# Tuning a minibinder against 8-oxo-dGTP diphosphatase

The target, an 8-oxo-dGTP diphosphatase sequence from Acidobacteriota: MREEPQDRVDIALAIPYRDGRFLVARRAEGLHLAGHWEFPGGKVEPGEEPAVAARRELTEETGLIAGELEPLVVVLHDYTEAPLRFHVFVARDPGGDVSMDSTREHKWLALEELKTLPMPAANAQMLRALRWRVGGR

The starting minibinder, 67 residues long: MITEEKLERAAEKLSKERGLSFFIPAPGSLDKPLEDMTIEELKPYSPLFDDPADADRFIELLKEIMQ

The predicted pose of the binder on its target:
């Protein structure tokens, strides 16, 4: 077998969208790529559907409550440490107010502002997909 | 028949060829079930719209996988 798919770690992201702006948070100190900005999310647990994981991680990290999650894109990315598969959703007009760990900086930014931030490479690719979704609507 | 697995395989091959990350449409983002789509219908959803060479290569790889 010469061309087998790599085992990938499944990550689910919920990108909050409200009033033309997306929520991003700075990665915590002590983690890989500390200081980079990312969308809320985390590992999909065994037996968990990606949409369920995205909703869970969104609320755990930000306090926001997603209604329906809009599937956006699957992103495949080979970080040096791990090959990842990102299941990316948009959480349009989420309920509640942001309540995050005080050590994590967060911002609501328009798409053009996001392009200026240091983000992990896979997250930067997600901006291309957001341009399609937002630009067409 | 196009499936999620085949799209991932094609995207993975293209990513290795170009040294970049690539994305594919999520199944719920399409106008109809993925299993009912043709390759021509998939072209507007190609993860590489902004680069025709990458889009064309993705479609070539997908066709090979589907044979």
């Amino acid at each position: 077998m010469r061309e087998e798919p790599q085992d990938r770690v499944d990550i689910a992201l919920a990108i909050p969208y409200r009033d033309g702006r997306f929520l991003v948070a700075r990665r915590a100190e002590g983690l890989h790529l500390a200081g980079h900005w990312e969308f809320p999310g985390g590992k999909v647990e065994p037996g968990e559907e990606p949409a369920v994981a995205a909703r869970r991680e969104l609320t755990e990290e930000t306090g926001l409550i997603a209604g329906e999650l809009e599937p956006l894109v699957v992103v495949l990315h080979d970080y040096t440490e791990a090959p990842l598969r990102f299941h990316v959703f948009v959480a349009r007009d989420p309920g509640g107010d942001v309540s995050m760990d005080s050590t994590r900086e967060h911002k609501w930014l328009a798409l053009e502002e996001l392009k200026t931030l240091p983000m992990p490479a896979a997250n930067a690719q997600m901006l291309r997909a957001l341009r399609w979704r937002v630009g067409g609507r | 028949m196009i499936t999620e697995e085949k799209l991932e395989r094609a995207a993975e091959k293209l990513s290795k060829e170009r040294g970049l990350s690539f994305f594919i449409p999520a199944p719920g983002s399409l106008d109809k079930p993925l299993e009912d789509m043709t390759i021509e219908e998939l072209k507007p959803y190609s993860p590489l719209f902004d680069d025709p060479a990458d889009a064309d290569r993705f479609i070539e790889l997908l066709k090979e996988i589907m044979q």

The site centers on a target strand running from P71 to H77, with R85 nearby. It also takes in the target's N-terminal loop, R2 to R8, and a helix bearing Q125, R128, A129, W132 and R133. The binder lays its own short strand along the target's, and its first helix reaches toward the loop.

None of these binders has been made or tested, so every structure and binding effect is a prediction. Each mutant swaps binder residues in the best design so far, which we call the working design.

## The central strand and its flanks

We begin with D50E, in a binder loop where the aspartate forms a salt bridge with the target's R131. Set against the starting design, the mutant is predicted to bind about the same. The longer glutamate pairs with target R128 instead, and binder L48 picks up contacts along the same helix. Trading one arginine for another seems to gain little, and D50 stays.

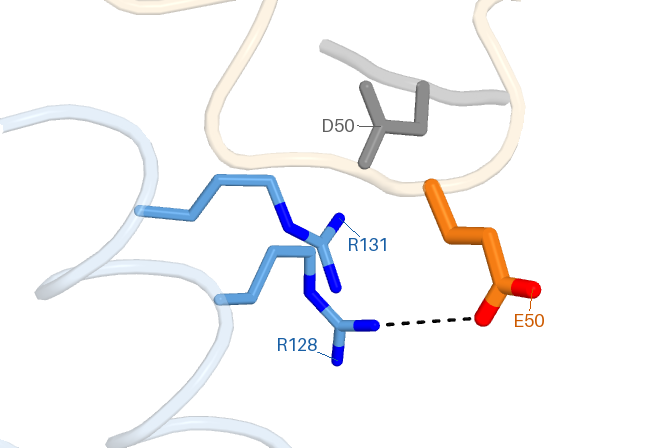
D50E beside target R128 and R131, with the old side chain in gray, the new one in orange and target residues in blue. The close-ups each come from a single predicted structure, whose polar contacts are dashed; only those that persist from model to model count as bonds in the text.

F23A changes the binder's strand, where the phenylalanine rests against target V73 and V75. This mutant is expected to bind far more strongly. Alanine keeps only the V73 contact, but other binder residues gain: S21 and A26 hydrogen-bond to the backbone of target L76 and L72, and L48 reaches V73. Binder F22 gives up its backbone bond to L76. The ring likely kept the strands from settling together, and F23A enters the working design.

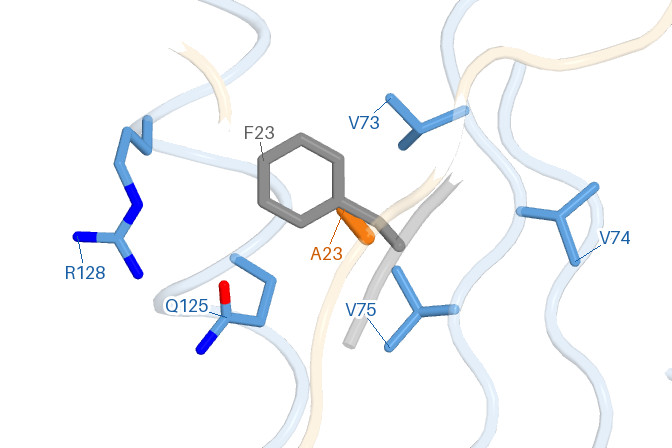
F23A with target V73, V74, V75, Q125 and R128.

Next come E8Q, K13E, I24A and A26G together. In the first helix, E8 touches target L76 and pairs with R85, while K13 has no steady partner. I24 and A26 make backbone bonds to target V74 and L72 and add nonpolar contacts. Predicted affinity is badly compromised, and no reliable bound arrangement emerges. Losing a charge pair while trimming two side chains along the strand may be too much, though we can't divide the blame.

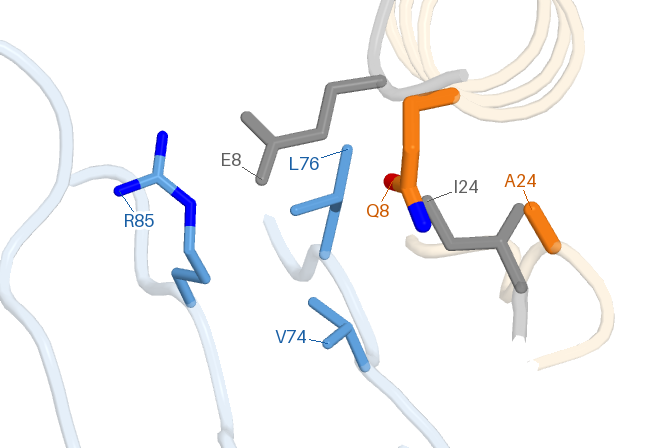
E8Q and I24A with target V74, L76 and R85.

## The first helix and position 22

E5R and E12M both sit in the binder's first helix. E5 grazes target P5, while E12 forms a salt bridge with target R8 and leans on L76. For this binder, the pair is predicted to be roughly neutral. Methionine keeps the L76 contact, and it joins binder R5 and R9 against target P5. That extra packing may offset the lost salt bridge. Neither swap is kept.

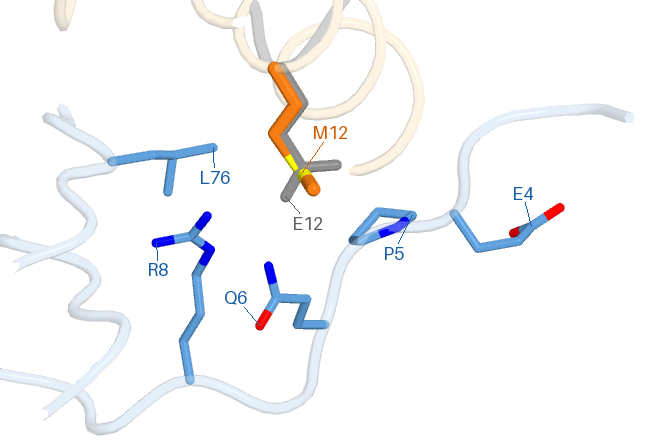
E12M with target E4, P5, Q6, R8 and L76.

E12W replaces the same glutamate, this time alongside F22L, where the phenylalanine only brushes target V74, V75, L76 and Q125. Compared with the working design, the mutant is expected to bind much more weakly. Tryptophan lies against target E3, E4 and P5, leaving R8 and L76. Binder L22 makes a backbone bond to L76, but A23 moves from target V73 to Q125, and the bonds from S21 to L76 and A26 to L72 disappear. The strand seems to have shifted, and either swap could be responsible.

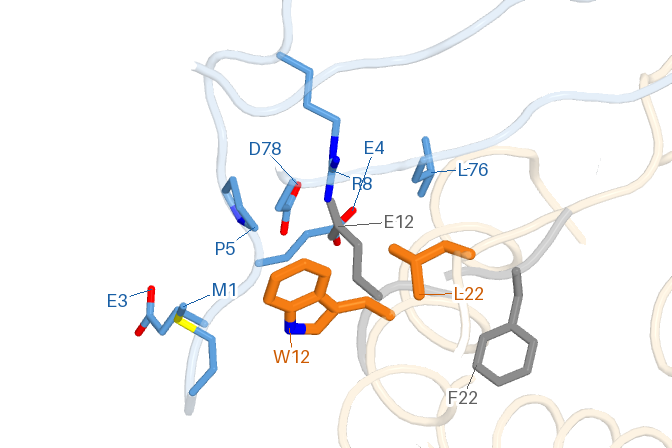
E12W and F22L with target M1, E3, E4, P5, R8, L76 and D78.

F22H changes that lightly touching phenylalanine alone. The mutant is predicted to bind far less strongly. Again residue 22 bonds to the backbone of target L76, A23 trades V73 for Q125, and A26 loses its bond to L72. Since leucine and histidine accompany a similar rearrangement, F22 may help position the strand in a way that neither a smaller hydrophobic group nor a polar ring can. We keep it.

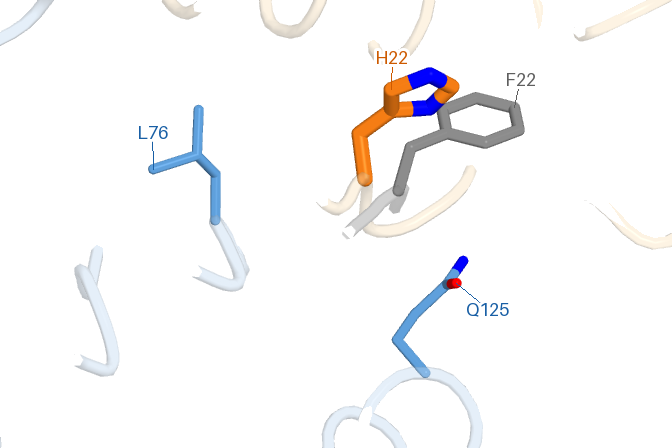
F22H with target L76 and Q125.

## Along the strand and the target's helix

P44V is paired with another try of D50E. P44, in the binder's second helix, skims target W132, and D50 now forms a salt bridge with target R128. Predicted affinity improves. Valine still only skims W132, and E50 lies against R128 with no salt bridge in this model, so the contacts don't explain the gain. D50E was neutral earlier, but in a different background, so we can't credit P44V alone. Both join the working design.

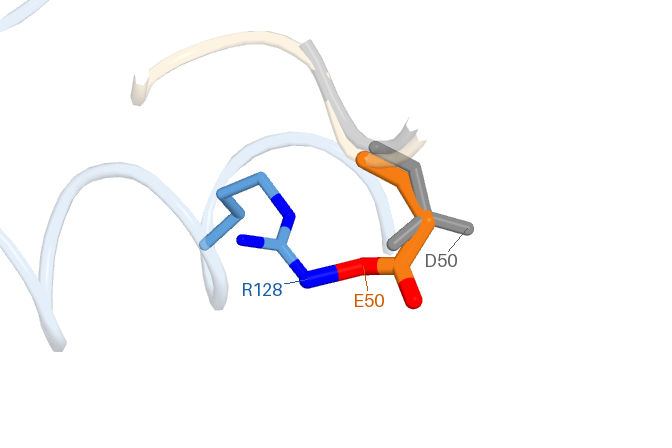
D50E with target R128.

S21L, A23Q, I24V and A26V span the binder's strand and its ends. S21 hydrogen-bonds to target L76, H77 and Q125, A23 touches V73, and I24 and A26 pair with V74 and L72. In the prediction, this set greatly hinders binding, and the binder finds no convincing position. Leucine can't make serine's side-chain hydrogen bonds, and larger residues at 23 and 26 may crowd a close fit. The individual effects remain unknown.

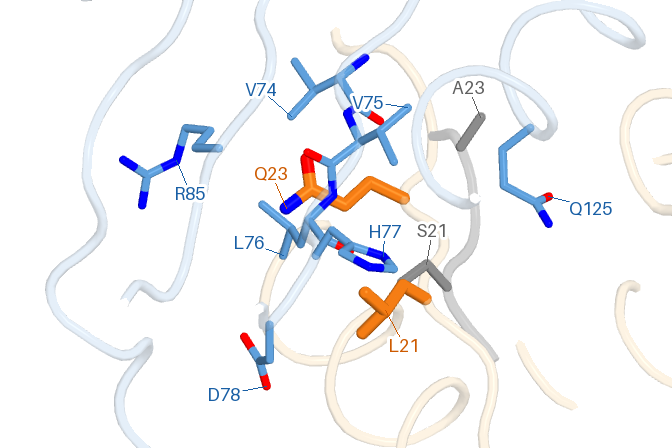
S21L and A23Q, laid onto the earlier design's pose, with target V74, V75, L76, H77, D78, R85 and Q125.

E12D shortens the glutamate that reaches target R8 and L76, while P47S replaces a proline resting on target W132. Next to the working design, this mutant is predicted to bind more weakly. Aspartate keeps the R8 salt bridge, but loses L76 and sits near the like-charged target D78. S47 makes a backbone bond to target R128 and leaves W132, and binder S29 loses its bond to R133. Charge repulsion and reduced nonpolar contact are both plausible costs.

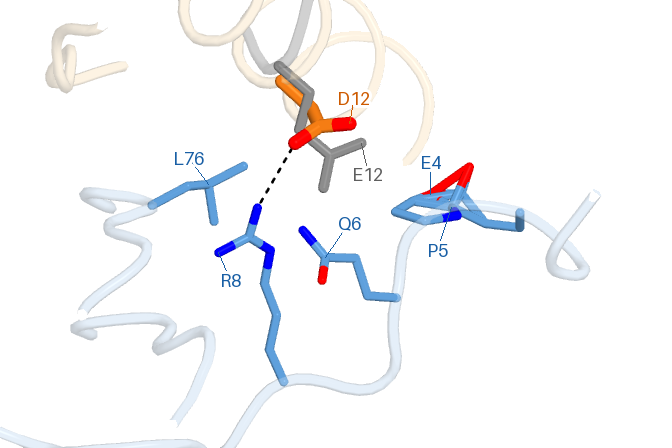
E12D with target E4, P5, Q6, R8 and L76.

Y45A removes a second-helix tyrosine that lies against target W132. The mutant is expected to bind less strongly. Alanine makes no steady target contact here, and the backbone bond from binder S29 to target R133 is lost. In this setting the tyrosine seems to help seat the binder on the target's helix, and the working design is unchanged.

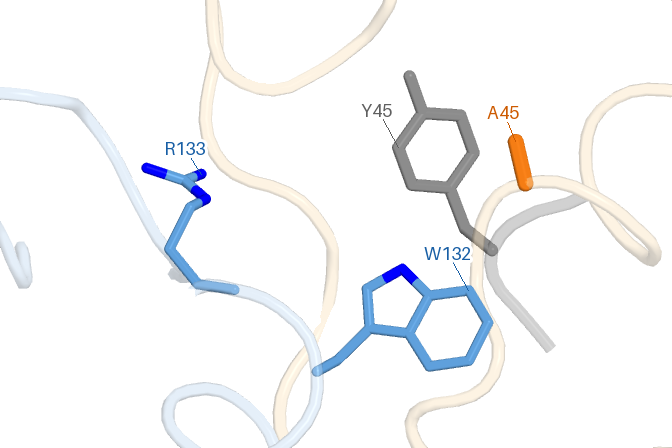
Y45A with target W132 and R133.

E8W, G28Y, P47L and F49G touch several parts of the site. E8 contacts target L76 and R85, and P47 meets W132, while G28 and F49 only graze P71 and R128. Computed affinity is severely compromised, with no trustworthy pose to inspect. Tryptophan can't replace the salt bridge to R85, and moving glycines into or out of loops may reshape the binder, but either explanation is a guess.

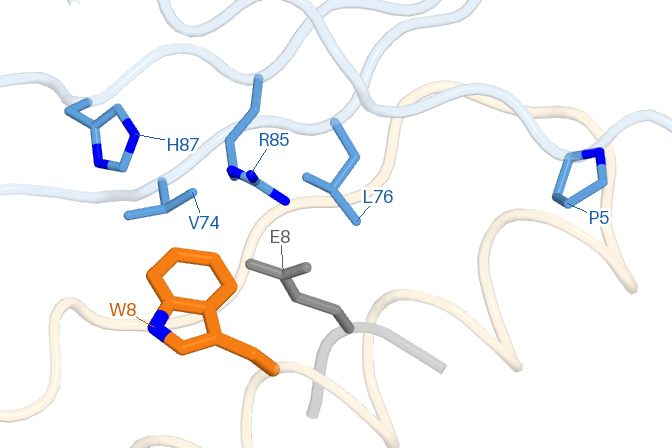
E8W with target P5, V74, L76, R85 and H87.

## The loop after the binder's strand

A23Y, S29A, D31N and E50D arrive together. A23 touches target V73 and E50 touches R128. S29 sits against target P71 and L72, hydrogen-bonding to L72 and R133, while D31 has no steady partner. The combination is predicted to hinder binding.

Y23 now makes a backbone bond to target V74, normally the partner of I24, which suggests the strands have slipped. A29 loses hold of the target and binder E8 no longer rests on L76 or R85. New bonds to target D78, R85 and R128 apparently don't compensate. A ring at 23 is a natural suspect after F23A, though this mutant doesn't isolate it.

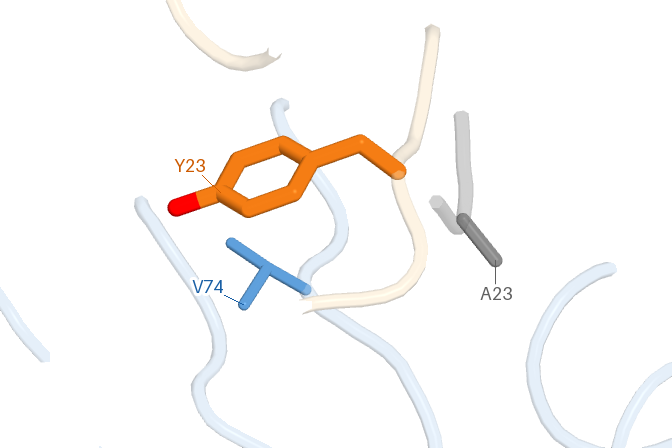
A23Y with target V74, the old binder laid onto the new pose.

R9L, S29A, Y45A and I65V are spread across the binder. R9 brushes target E3 and P5, S29 holds P71, L72 and R133, Y45 rests on W132, and I65 has no steady target contact. Against the working design, the mutant is predicted to bind more tightly.

L9 settles against target E3 and P5, and binder E8 and E12 gain contacts with the same loop. A29 keeps L72 and the backbone bond to R133. A45 now reaches W132, as does binder L30. Closer packing on both flanks may explain the gain, but no single swap can claim it. Y45A hurt the prediction alone, so its neighbors may change its effect, or the other swaps may outweigh it. All four are carried forward.

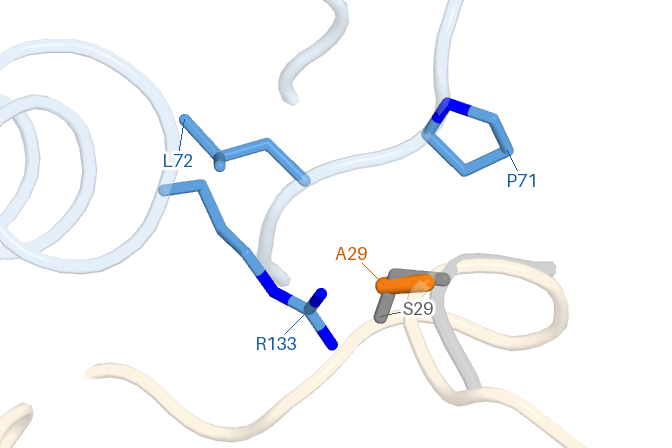
S29A with target P71, L72 and R133.

## Packing on both sides of the strand

L48F enlarges a second-helix leucine that touches target V73, A129 and W132. This mutant is predicted to bind much less strongly. Phenylalanine keeps V73 and A129 but loses W132, and the backbone bonds from binder A26 to target L72 and A29 to R133 break. The rigid ring likely fits poorly between the target's strand and helix, pushing nearby binder segments away. L48 stays.

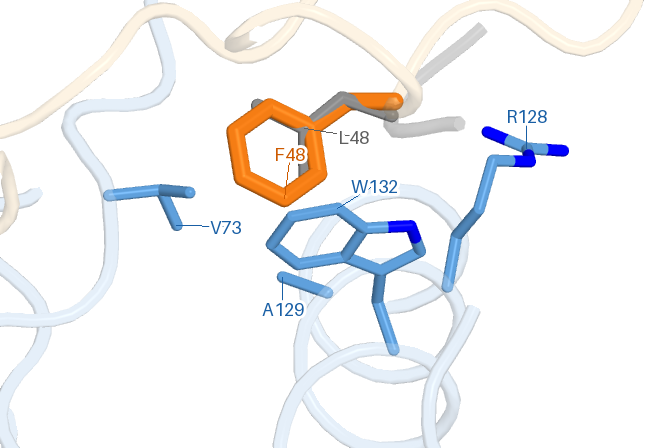
L48F with target V73, R128, A129 and W132.

I24Y and F49D replace the isoleucine paired with target V74 and the phenylalanine that grazes R128. Predicted affinity drops. Tyrosine preserves both the backbone bond and the packing with V74, while D49 has no steady partner. However, binder A23 shifts from target V73 toward V75 and Q125, and A29 loses its bond to R133. Extra bulk on the strand, or a charge where F49 may support the binder's fold, could cause this drift.

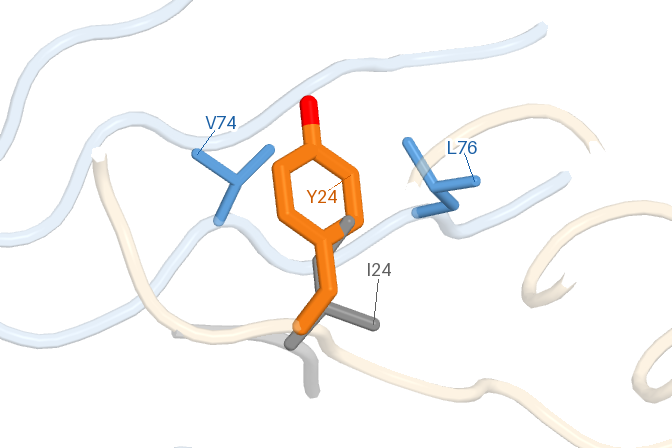
I24Y with target V74 and L76.

E8M and L9M alter neighbors in the first helix. E8 contacts target P5 and L76 and pairs with R85, while L9 lies against E3 and P5. For this binder, the swaps are expected to hinder binding. M8 only brushes target L76 and R85, and M9 hardly reaches E4. The flexible, uncharged methionines seem to replace neither the salt bridge nor leucine's compact fit.

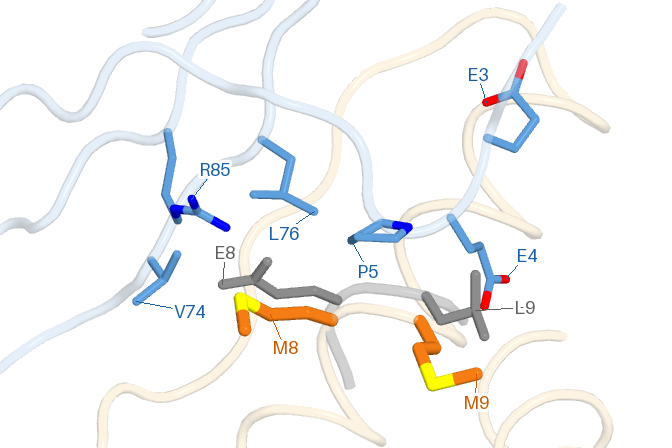
E8M and L9M with target E3, E4, P5, V74, L76 and R85.

K6A and P25I change residues with only glancing contacts: K6 with target R2, and P25 with target L72, V73 and W132. Relative to the working design, the mutant is predicted to bind more weakly. A6 has no steady contact, and I25 remains peripheral. Binder F49 gains a backbone bond to target R128, but L30 and V44 lose W132, and E12 loses L76. Proline may help shape the end of the strand, though K6A could also contribute.

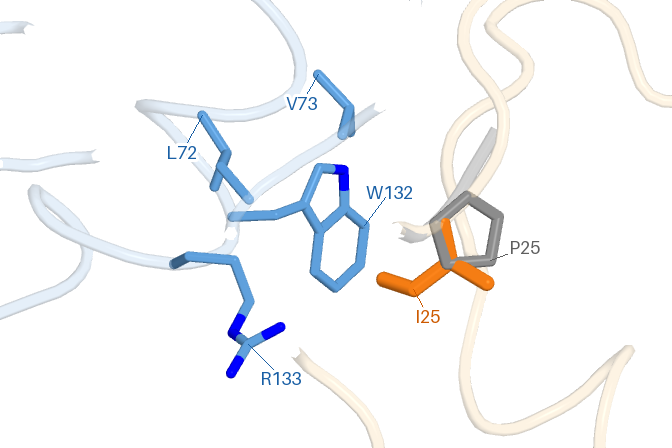
P25I with target L72, V73, W132 and R133.

## What this target wants

The best design overall carries R9L, F23A, S29A, P44V, Y45A, D50E and I65V. Its interface is modelled with confidence, and it is predicted to bind far better than the starting design.

Its sequence: MITEEKLELAAEKLSKERGLSFAIPAPGALDKPLEDMTIEELKVASPLFEDPADADRFIELLKEVMQ

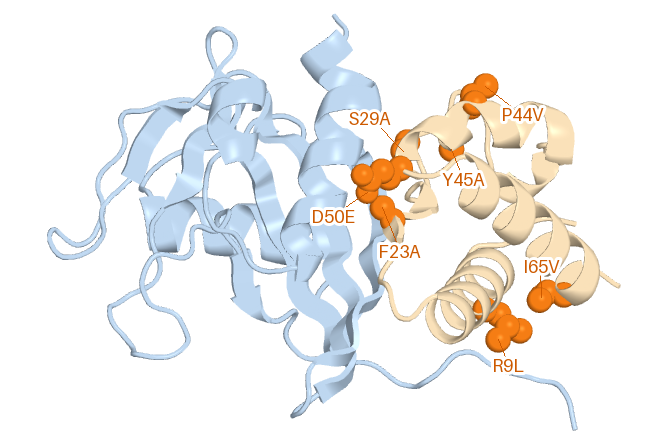
The final complex, with the target in pale blue, the binder in pale orange and side chains that differ from the start as orange spheres.

Above all, the predictions favor a closely seated strand, with binder S21, I24 and A26 bonded to the backbone of target L76, V74 and L72. Position 21 offers a small hydroxyl, 24 a branched hydrophobic group and 26 a small side chain. The clearest single-swap lessons are alanine at 23, facing target V73, and phenylalanine at 22, despite its light contact.

In the binder's first helix, the favored arrangement has E8 paired with target R85 and L9 against P5. Position 12 appears to want enough length to reach target L76, which glutamate supplies along with a salt bridge to R8.

On the other flank, the predictions favor compact nonpolar residues around target W132: binder L30, A45, P47 and especially L48, which also reaches V73 and A129. Binder A29 bonds to target R133 through its backbone, and an acidic residue at 50 complements R128.

The predictions argue against aromatic bulk at 23 and 48, and leucine or histidine at 22. They also counsel caution about removing the charge at 8, although that was only tried alongside other swaps, and about making Y45A on its own.